Q: A methionine in a loop of the target, a bacterial thioredoxin-like fold domain-containing protein, is ringed by side chains from an 87-residue minibinder. How is the interface arranged around it?

Target: MKSVKVFGPGCKRCETTEKMVRDAAAKLGIDVAIEKVTDARSIAIAGVMSTPGLAVDGKLVHAGGLPDEARLEKWLTA

Starting binder: PSLEEEFIEIYRRIATRFVRKLGKKKGWSEKLTERYINILVKGEAKTVKRFELTDLEEVKKSIEEFFEEFDESGTLEEFLEYLAENQ

Here is the predicted structure of the unmutated complex.
Amino acid sequence: MKSVKVFGPGCKRCETTEKMVRDAAAKLGIDVAIEKVTDARSIAIAGVMSTPGLAVDGKLVHAGGLPDEARLEKWLTA
Amino acid sequence: PSLEEEFIEIYRRIATRFVRKLGKKKGWSEKLTERYINILVKGEAKTVKRFELTDLEEVKKSIEEFFEEFDESGTLEEFLEYLAENQ
Repeated sequence: MKSVKVFGPGCKRCETTEKMVRDAAAKLGIDVAIEKVTDARSIAIAGVMSTPGLAVDGKLVHAGGLPDEARLEKWLTA
Repeated sequence: PSLEEEFIEIYRRIATRFVRKLGKKKGWSEKLTERYINILVKGEAKTVKRFELTDLEEVKKSIEEFFEEFDESGTLEEFLEYLAENQ
């Protein structure tokens, strides 16, 4: 089961990213645990300077704009 | 200018707008305001080097939304303070 964190202060693109993660996981037939991280301290500590930020299994893989779907699938299967 | 340089210029412009607005509201010196802007830009430059760039227009909108949400929630100062502490 993959652990995914979506970083952002409650933004629309953060919600879209969460949906993209769920959709990609469903397509791939894998289970994911998704956590939304919205607090200023956690976002700053993660080094996310623009959102959405995306971490998979504790590693930040994306920050800034909606992730590309093909890249997202690669991160989820790595 | 390179794609990376265009990205950073866009980020600096947007960040400057929001941080200066906040600094005026909070009564910050121009020096403190600039320090926060530079911390943000330096961190974003590291992000750009680390991650592949995507659609510049989409990223611009994402940056605007990011700062808008922190500004609207009243947590931008807190975010900047934590960034400065974790340098």

A: That is target Met49, met by binder Tyr11, Glu44, Phe66 and Leu83. The binder's second helix also reaches the target strand from Leu60 to Ala63, its third passes target Cys11 and Arg13, and its fourth faces the target helix around Ala40. All structures and binding effects here are computed, with nothing measured. Each variant is compared with the baseline, the best design so far.

Q: Claim: Glu69Val, in the binder's third helix, improves predicted binding. Agree or disagree?

A: Disagree; it's predicted to be about equal, so the baseline stays. Valine touches target Pro9 and Cys11 as glutamate does, suggesting that the charge matters little here.

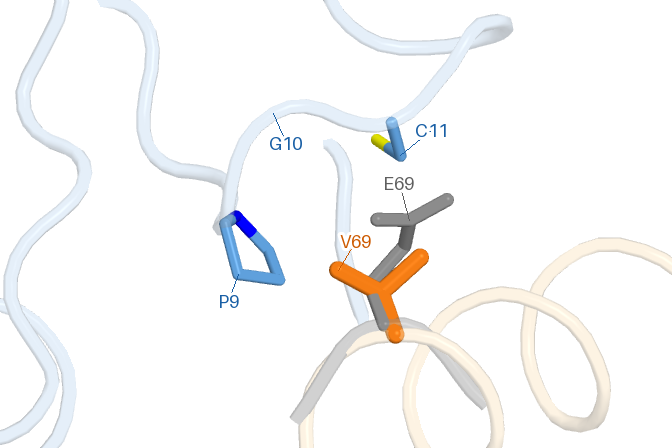
Glu69Val with the old side chain gray, the new one orange, and target Pro9, Gly10 and Cys11 blue. In every panel, a dashed line is a polar contact in that particular model; some don't hold up in repeat predictions, and the text doesn't count them.

Q: Imagine a variant differing from the baseline only by Glu69Asp. How would its predicted affinity compare?

A: It comes out lower. Aspartate keeps the charge and the contact with target Pro9 but loses Cys11. It probably offers less nonpolar surface than either glutamate or valine.

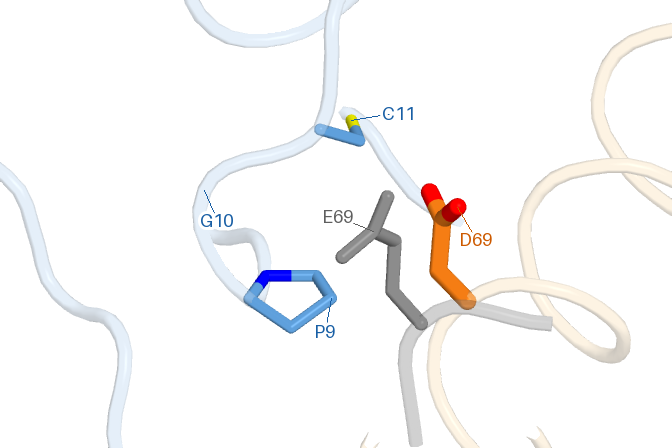
Glu69Asp beside target Pro9, Gly10 and Cys11.

Q: True or false: Phe70Trp, next along that helix, weakens predicted binding.

A: True, it is predicted to weaken. Phenylalanine lies against target Pro9, Ala40 and Ile43, whereas tryptophan keeps only Pro9. The binder shifts, and its Arg50 loses a hydrogen bond to the backbone of target Leu60. The larger ring may not fit.

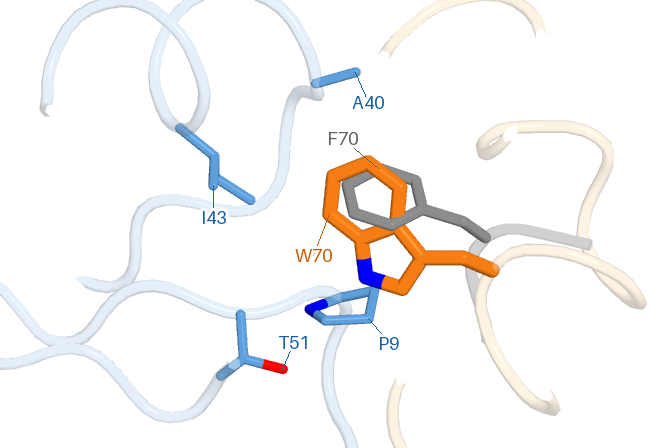
Phe70Trp with target Pro9, Ala40, Ile43 and Thr51.

Q: Before I put Phe79Ile, in the fourth helix, on the order sheet, is it expected to hurt binding?

A: Yes, predicted binding suffers badly. Phenylalanine covers target Ala40, Ile43 and Ala44. The variant cannot be placed reliably on the target, so there are no new contacts to explain the drop.

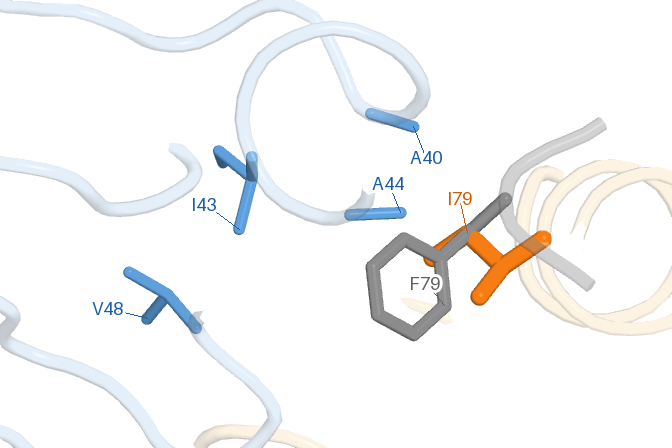
Phe79Ile with target Ala40, Ile43, Ala44 and Val48.

Q: If the baseline acquires Glu44Phe, in the second helix, which way does modelled binding move?

A: Upward, most likely, and this variant becomes the baseline. Glutamate already touches target Met49; phenylalanine meets Ser50 too, and a nonpolar ring plausibly suits methionine better than a charge does. Elsewhere, binder Thr47 gains contact with target Ala63, and the backbone of binder Phe51 hydrogen-bonds to target Arg71.

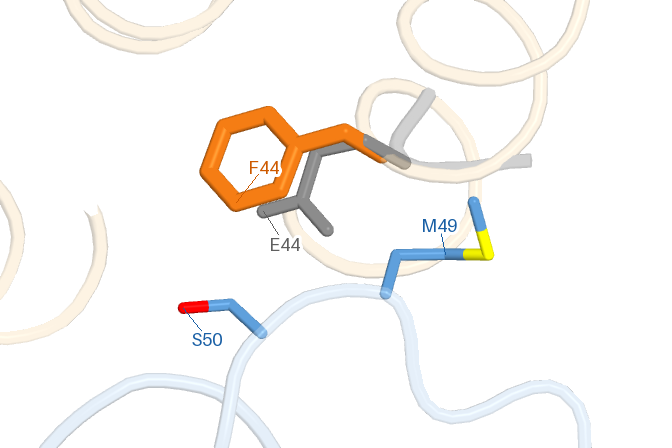
Glu44Phe beside target Met49 and Ser50.

Q: Would Glu58Val, in the third helix, tighten or loosen the predicted grip?

A: Loosen it greatly. Glutamate forms a salt bridge with target Arg13, rests against Gly65 and Leu66, and hydrogen-bonds to the Leu66 backbone. Valine's short, nonpolar side chain can make neither polar interaction and only grazes Arg13.

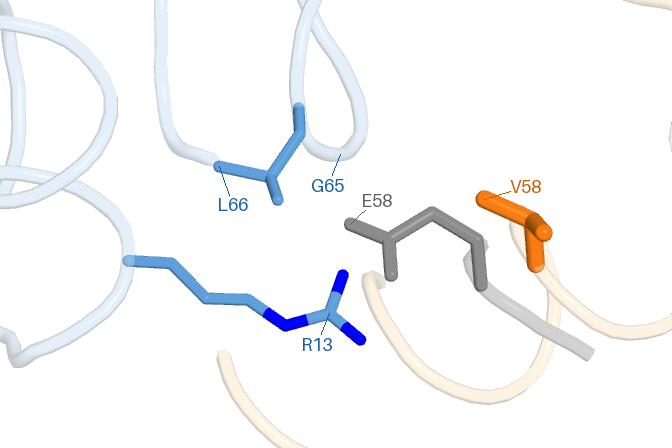
Glu58Val with target Arg13, Gly65 and Leu66.

Q: Claim: the Phe79Val variant is a better predicted binder than the baseline. Agree or disagree?

A: Disagree; it is predicted to bind far worse. Valine retains target Ala40 but loses Ile43 and Ala44, apparently lacking the ring's reach. Binder Tyr82 picks up target Ala44 and Ile45 without making up the difference.

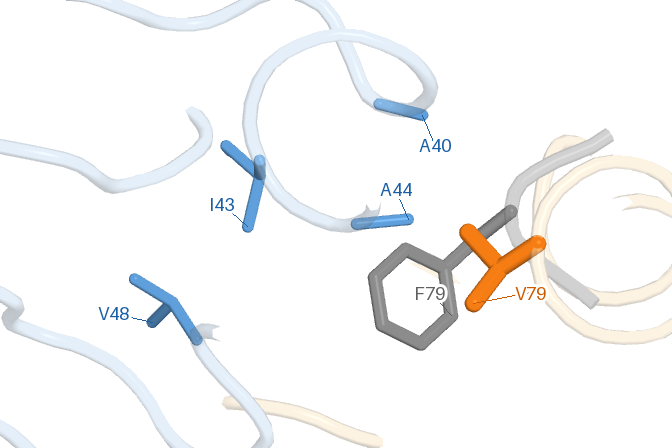
Phe79Val with target Ala40, Ile43, Ala44 and Val48.

Q: Imagine the baseline with only Glu58Tyr added. How would its computed affinity compare?

A: It is much lower. Tyrosine still lies against target Arg13, Gly65 and Leu66, but the salt bridge and backbone hydrogen bond are gone. Covering the same surface seems a poor substitute for those polar links.

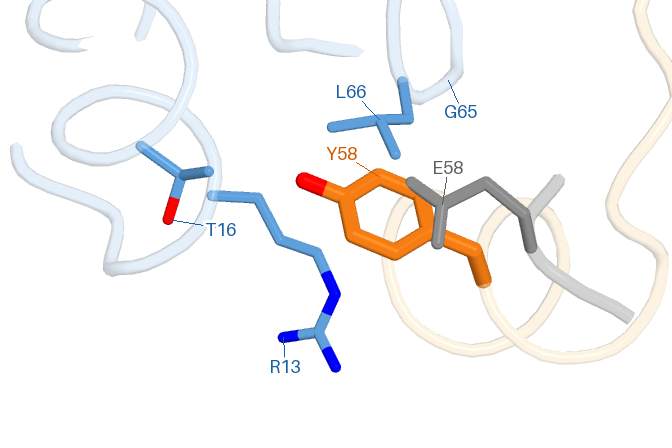
Glu58Tyr with target Arg13, Thr16, Gly65 and Leu66.

Q: True or false: Leu53Tyr, in the loop after the second helix, makes a weaker predicted binder.

A: True, modelled binding weakens. Leucine only brushes target His62, Ala63 and Gly64, while tyrosine presses against Ala63 and hydrogen-bonds to its backbone. However, binder Thr47 loses target Ala63, and binder Phe51 loses its bond to target Arg71. The local gain may come at the neighbours' expense.

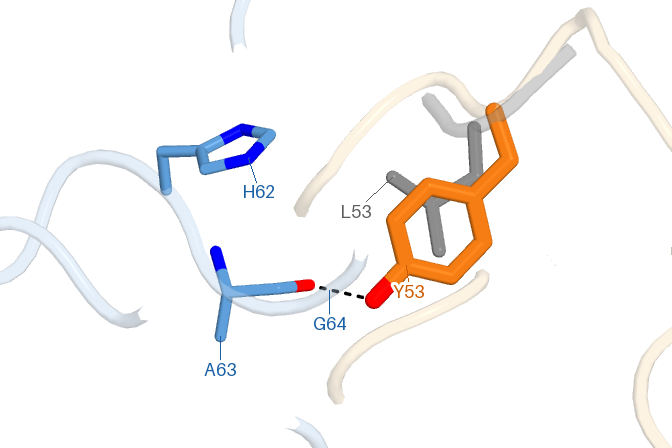
Leu53Tyr beside target His62, Ala63 and Gly64.

Q: Before I order Phe79Tyr, does it hurt predicted binding?

A: No, it is predicted to help, and it joins Glu44Phe in the baseline. The ring gives up target Ala40, keeps Ile43 and Ala44, and adds a hydrogen bond to the Val48 backbone. The new hydroxyl likely satisfies a polar group at the edge of a nonpolar patch. Binder Phe66 also gains contact with target Pro9 and Ile43.

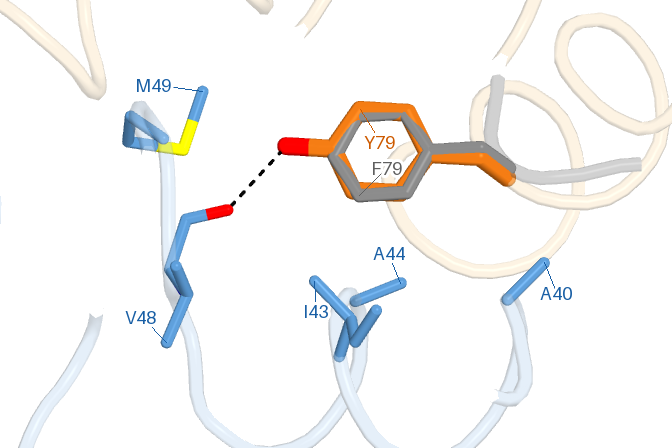
Phe79Tyr with target Ala40, Ile43, Ala44 and Val48.

Q: Suppose this baseline acquires Tyr79Arg. Where does predicted binding go?

A: Sharply downward, most likely. Arginine keeps the bond to the target Val48 backbone and the contact with Ala44, but loses Ile43. Binder Tyr11, Leu40 and Phe44 also lose their packing against target Met49. The hydrogen bond appears insufficient without the ring.

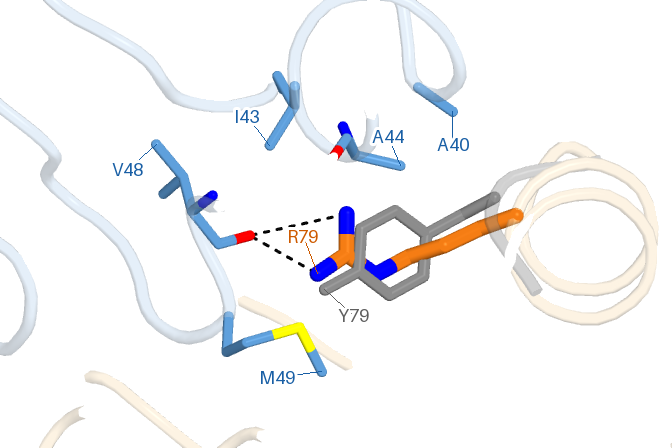
Tyr79Arg with target Ile43, Ala44, Val48 and Met49.

Q: Would Glu69Val tighten or loosen the modelled grip of the present baseline?

A: Neither, likely, and it isn't carried forward. This time valine keeps target Pro9 but loses Cys11, so losing Cys11 alone probably doesn't explain aspartate's earlier result.

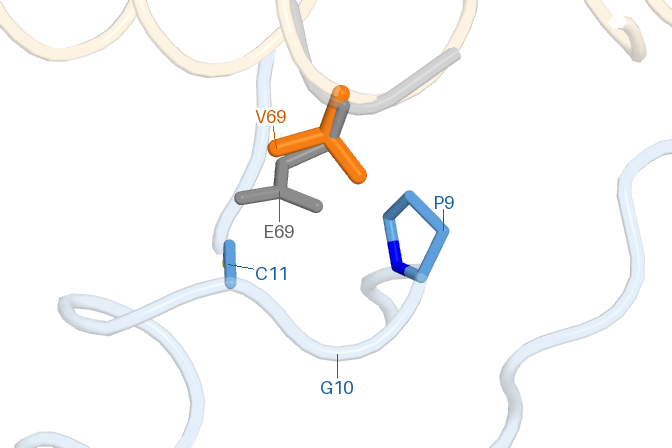
Glu69Val beside target Pro9, Gly10 and Cys11.

Q: Claim: Phe51Asn, in the second helix, improves on the baseline's predicted binding. Agree or disagree?

A: Disagree; the prediction is far worse. Phenylalanine spreads along the target strand from Leu60 to Ala63, which the smaller, polar asparagine merely skims. Binder Arg50 also loses its bond to the target Leu60 backbone, suggesting that the ring holds this end of the helix in place.

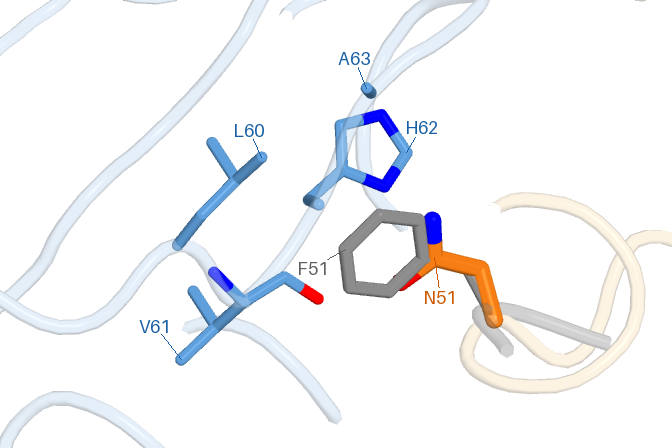
Phe51Asn with target Leu60, Val61, His62 and Ala63.

Q: Imagine Glu58Asn as the only difference from the baseline. How would expected affinity compare?

A: It would be lower. Asparagine preserves the contacts with target Gly65 and Leu66, including the backbone bond, but hydrogen-bonds to Arg13 in place of the salt bridge. Binder Glu65 loses its own salt bridge to that arginine too. Neutral polar contacts seem to replace the charge only in part.

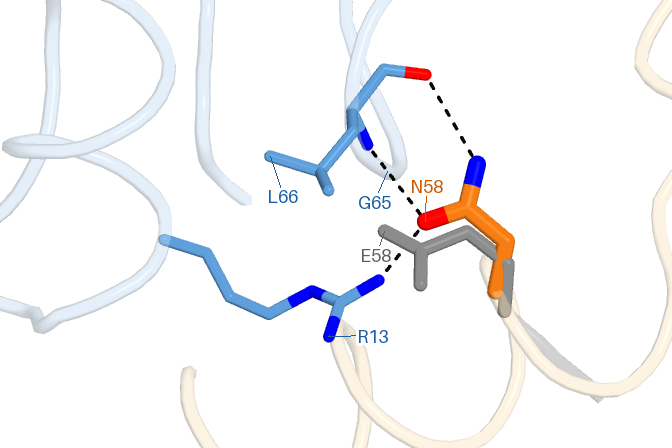
Glu58Asn with target Arg13, Gly65 and Leu66.

Q: True or false: Thr47Arg, in the second helix, weakens computed binding.

A: True, by a large margin. Threonine sits against target Ala63; arginine instead reaches target Gly47 and hydrogen-bonds to its backbone. A long, charged side chain may suit this spot poorly, though the contacts don't explain the size of the drop.

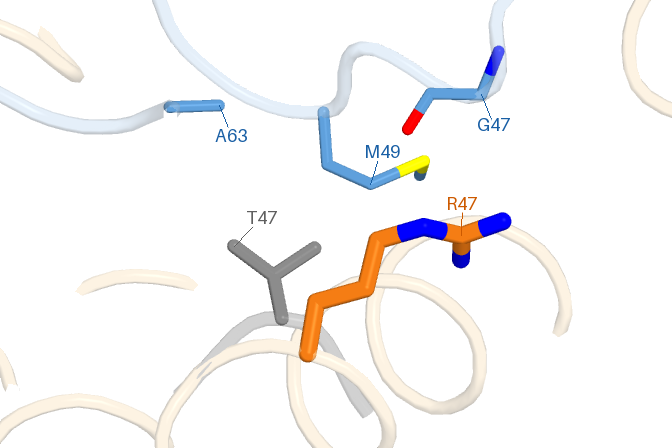
Thr47Arg with target Gly47, Met49 and Ala63.

Q: Before Leu53Phe goes on the order sheet, is it expected to hurt?

A: Yes, predicted binding suffers. Phenylalanine makes fuller contact with target Ala63 and Gly64 than leucine does. As with tyrosine, though, binder Thr47 loses target Ala63 and binder Phe51 loses its bond to target Arg71, so a ring here may displace its neighbours.

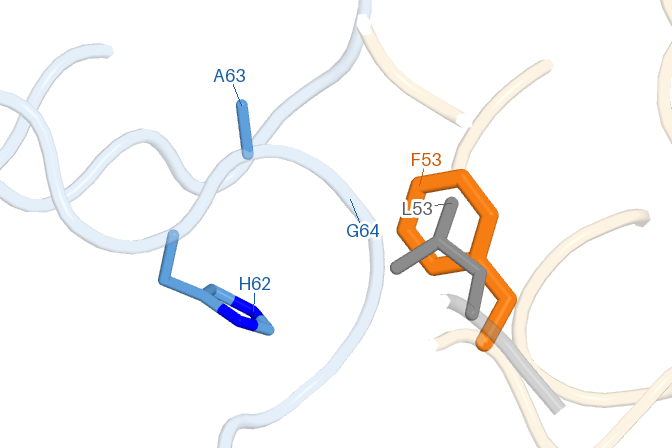
Leu53Phe beside target His62, Ala63 and Gly64.

Q: If the baseline takes on Tyr11Trp, in the first helix, which way does modelled binding move?

A: Steeply downward, most likely. Tyrosine touches target Met49 and hydrogen-bonds to its backbone. Tryptophan touches Met49 and Ser50 without that bond, and binder Leu40 and Phe44 lose the methionine. Both the missing hydroxyl and the extra bulk could contribute.

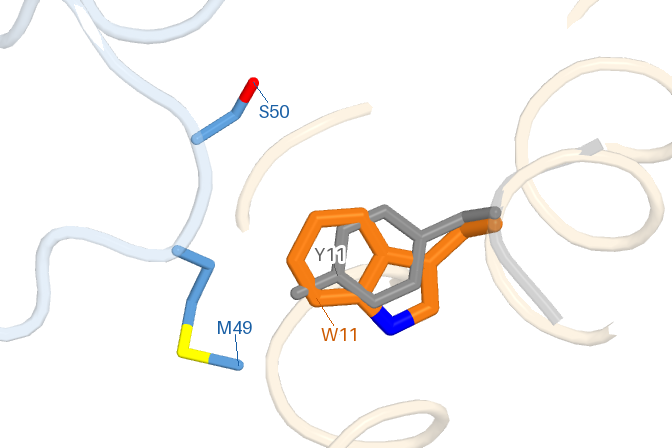
Tyr11Trp beside target Met49 and Ser50.

Q: Would Leu53Ser tighten or loosen the predicted grip?

A: Loosen it considerably. Serine trades leucine's faint contacts for a glancing one with target Arg71, while binder Leu40, Thr47 and Phe51 lose target Met49, Ala63 and Leu60, respectively. Since leucine itself hardly meets the target, its role may be to support the binder's shape.

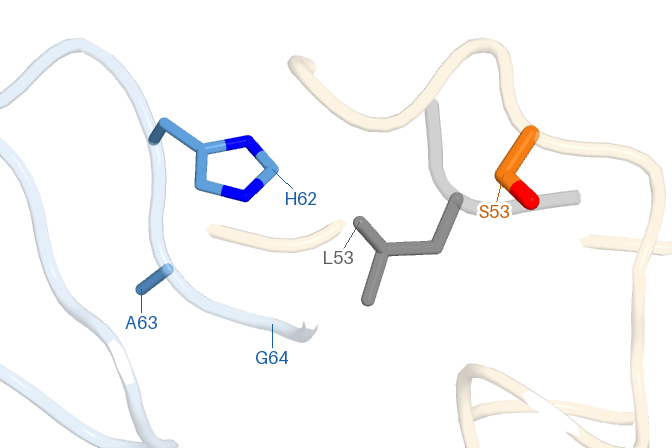
Leu53Ser with target His62, Ala63 and Gly64.

Q: Claim: Glu69Asp improves predicted binding on the present baseline. Agree or disagree?

A: Disagree; it is again predicted to bind worse. Aspartate keeps target Pro9 and loses Cys11. Binder Ser62 and Glu65 also lose hydrogen bonds to the target backbone at Gly65 and Lys12, respectively, and binder Lys61 comes near the like-charged target Arg13. The third helix may sit less well.

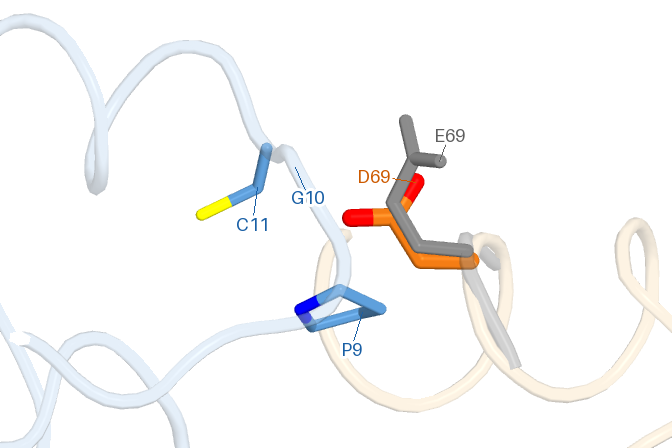
Glu69Asp beside target Pro9, Gly10 and Cys11.

Q: Which design comes out best overall?

A: The one carrying Glu44Phe and Phe79Tyr. It is predicted to bind far better than the start, with a confidently modelled interface.

Final binder: PSLEEEFIEIYRRIATRFVRKLGKKKGWSEKLTERYINILVKGFAKTVKRFELTDLEEVKKSIEEFFEEFDESGTLEEYLEYLAENQ

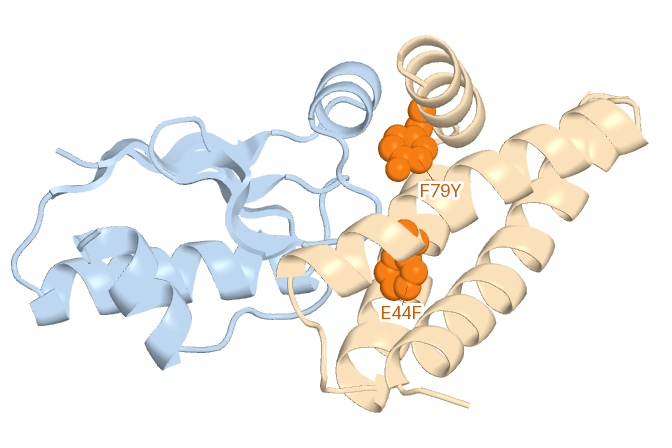
The final complex, with the target pale blue, the binder pale orange, and the Glu44Phe and Phe79Tyr side chains as orange spheres.

Q: What does this target want from a binder?

A: The predictions favor nonpolar packing combined with well-placed bonds to the target's backbone. Around target Met49, that means binder Phe44 for packing and Tyr11 for its hydrogen bond. Against target Ile43 and Ala44, binder position 79 does best with an aromatic ring, especially tyrosine, which also bonds to the Val48 backbone. Binder Phe51 covers the target strand, and Phe70 fits by target Pro9. Charge appears to count at binder position 58, where glutamate links target Arg13 and the Leu66 backbone, while binder position 69 accepts glutamate or valine.

On the binder, the predictions disfavor removing the rings at 51 or 79, neutralizing Glu58, and placing tryptophan at 11 or 70, arginine at 47 or aspartate at 69. They also favor leucine at 53 over a ring or serine, despite its slight contact. A new interaction is worth judging alongside whatever the rest of the interface gives up for it.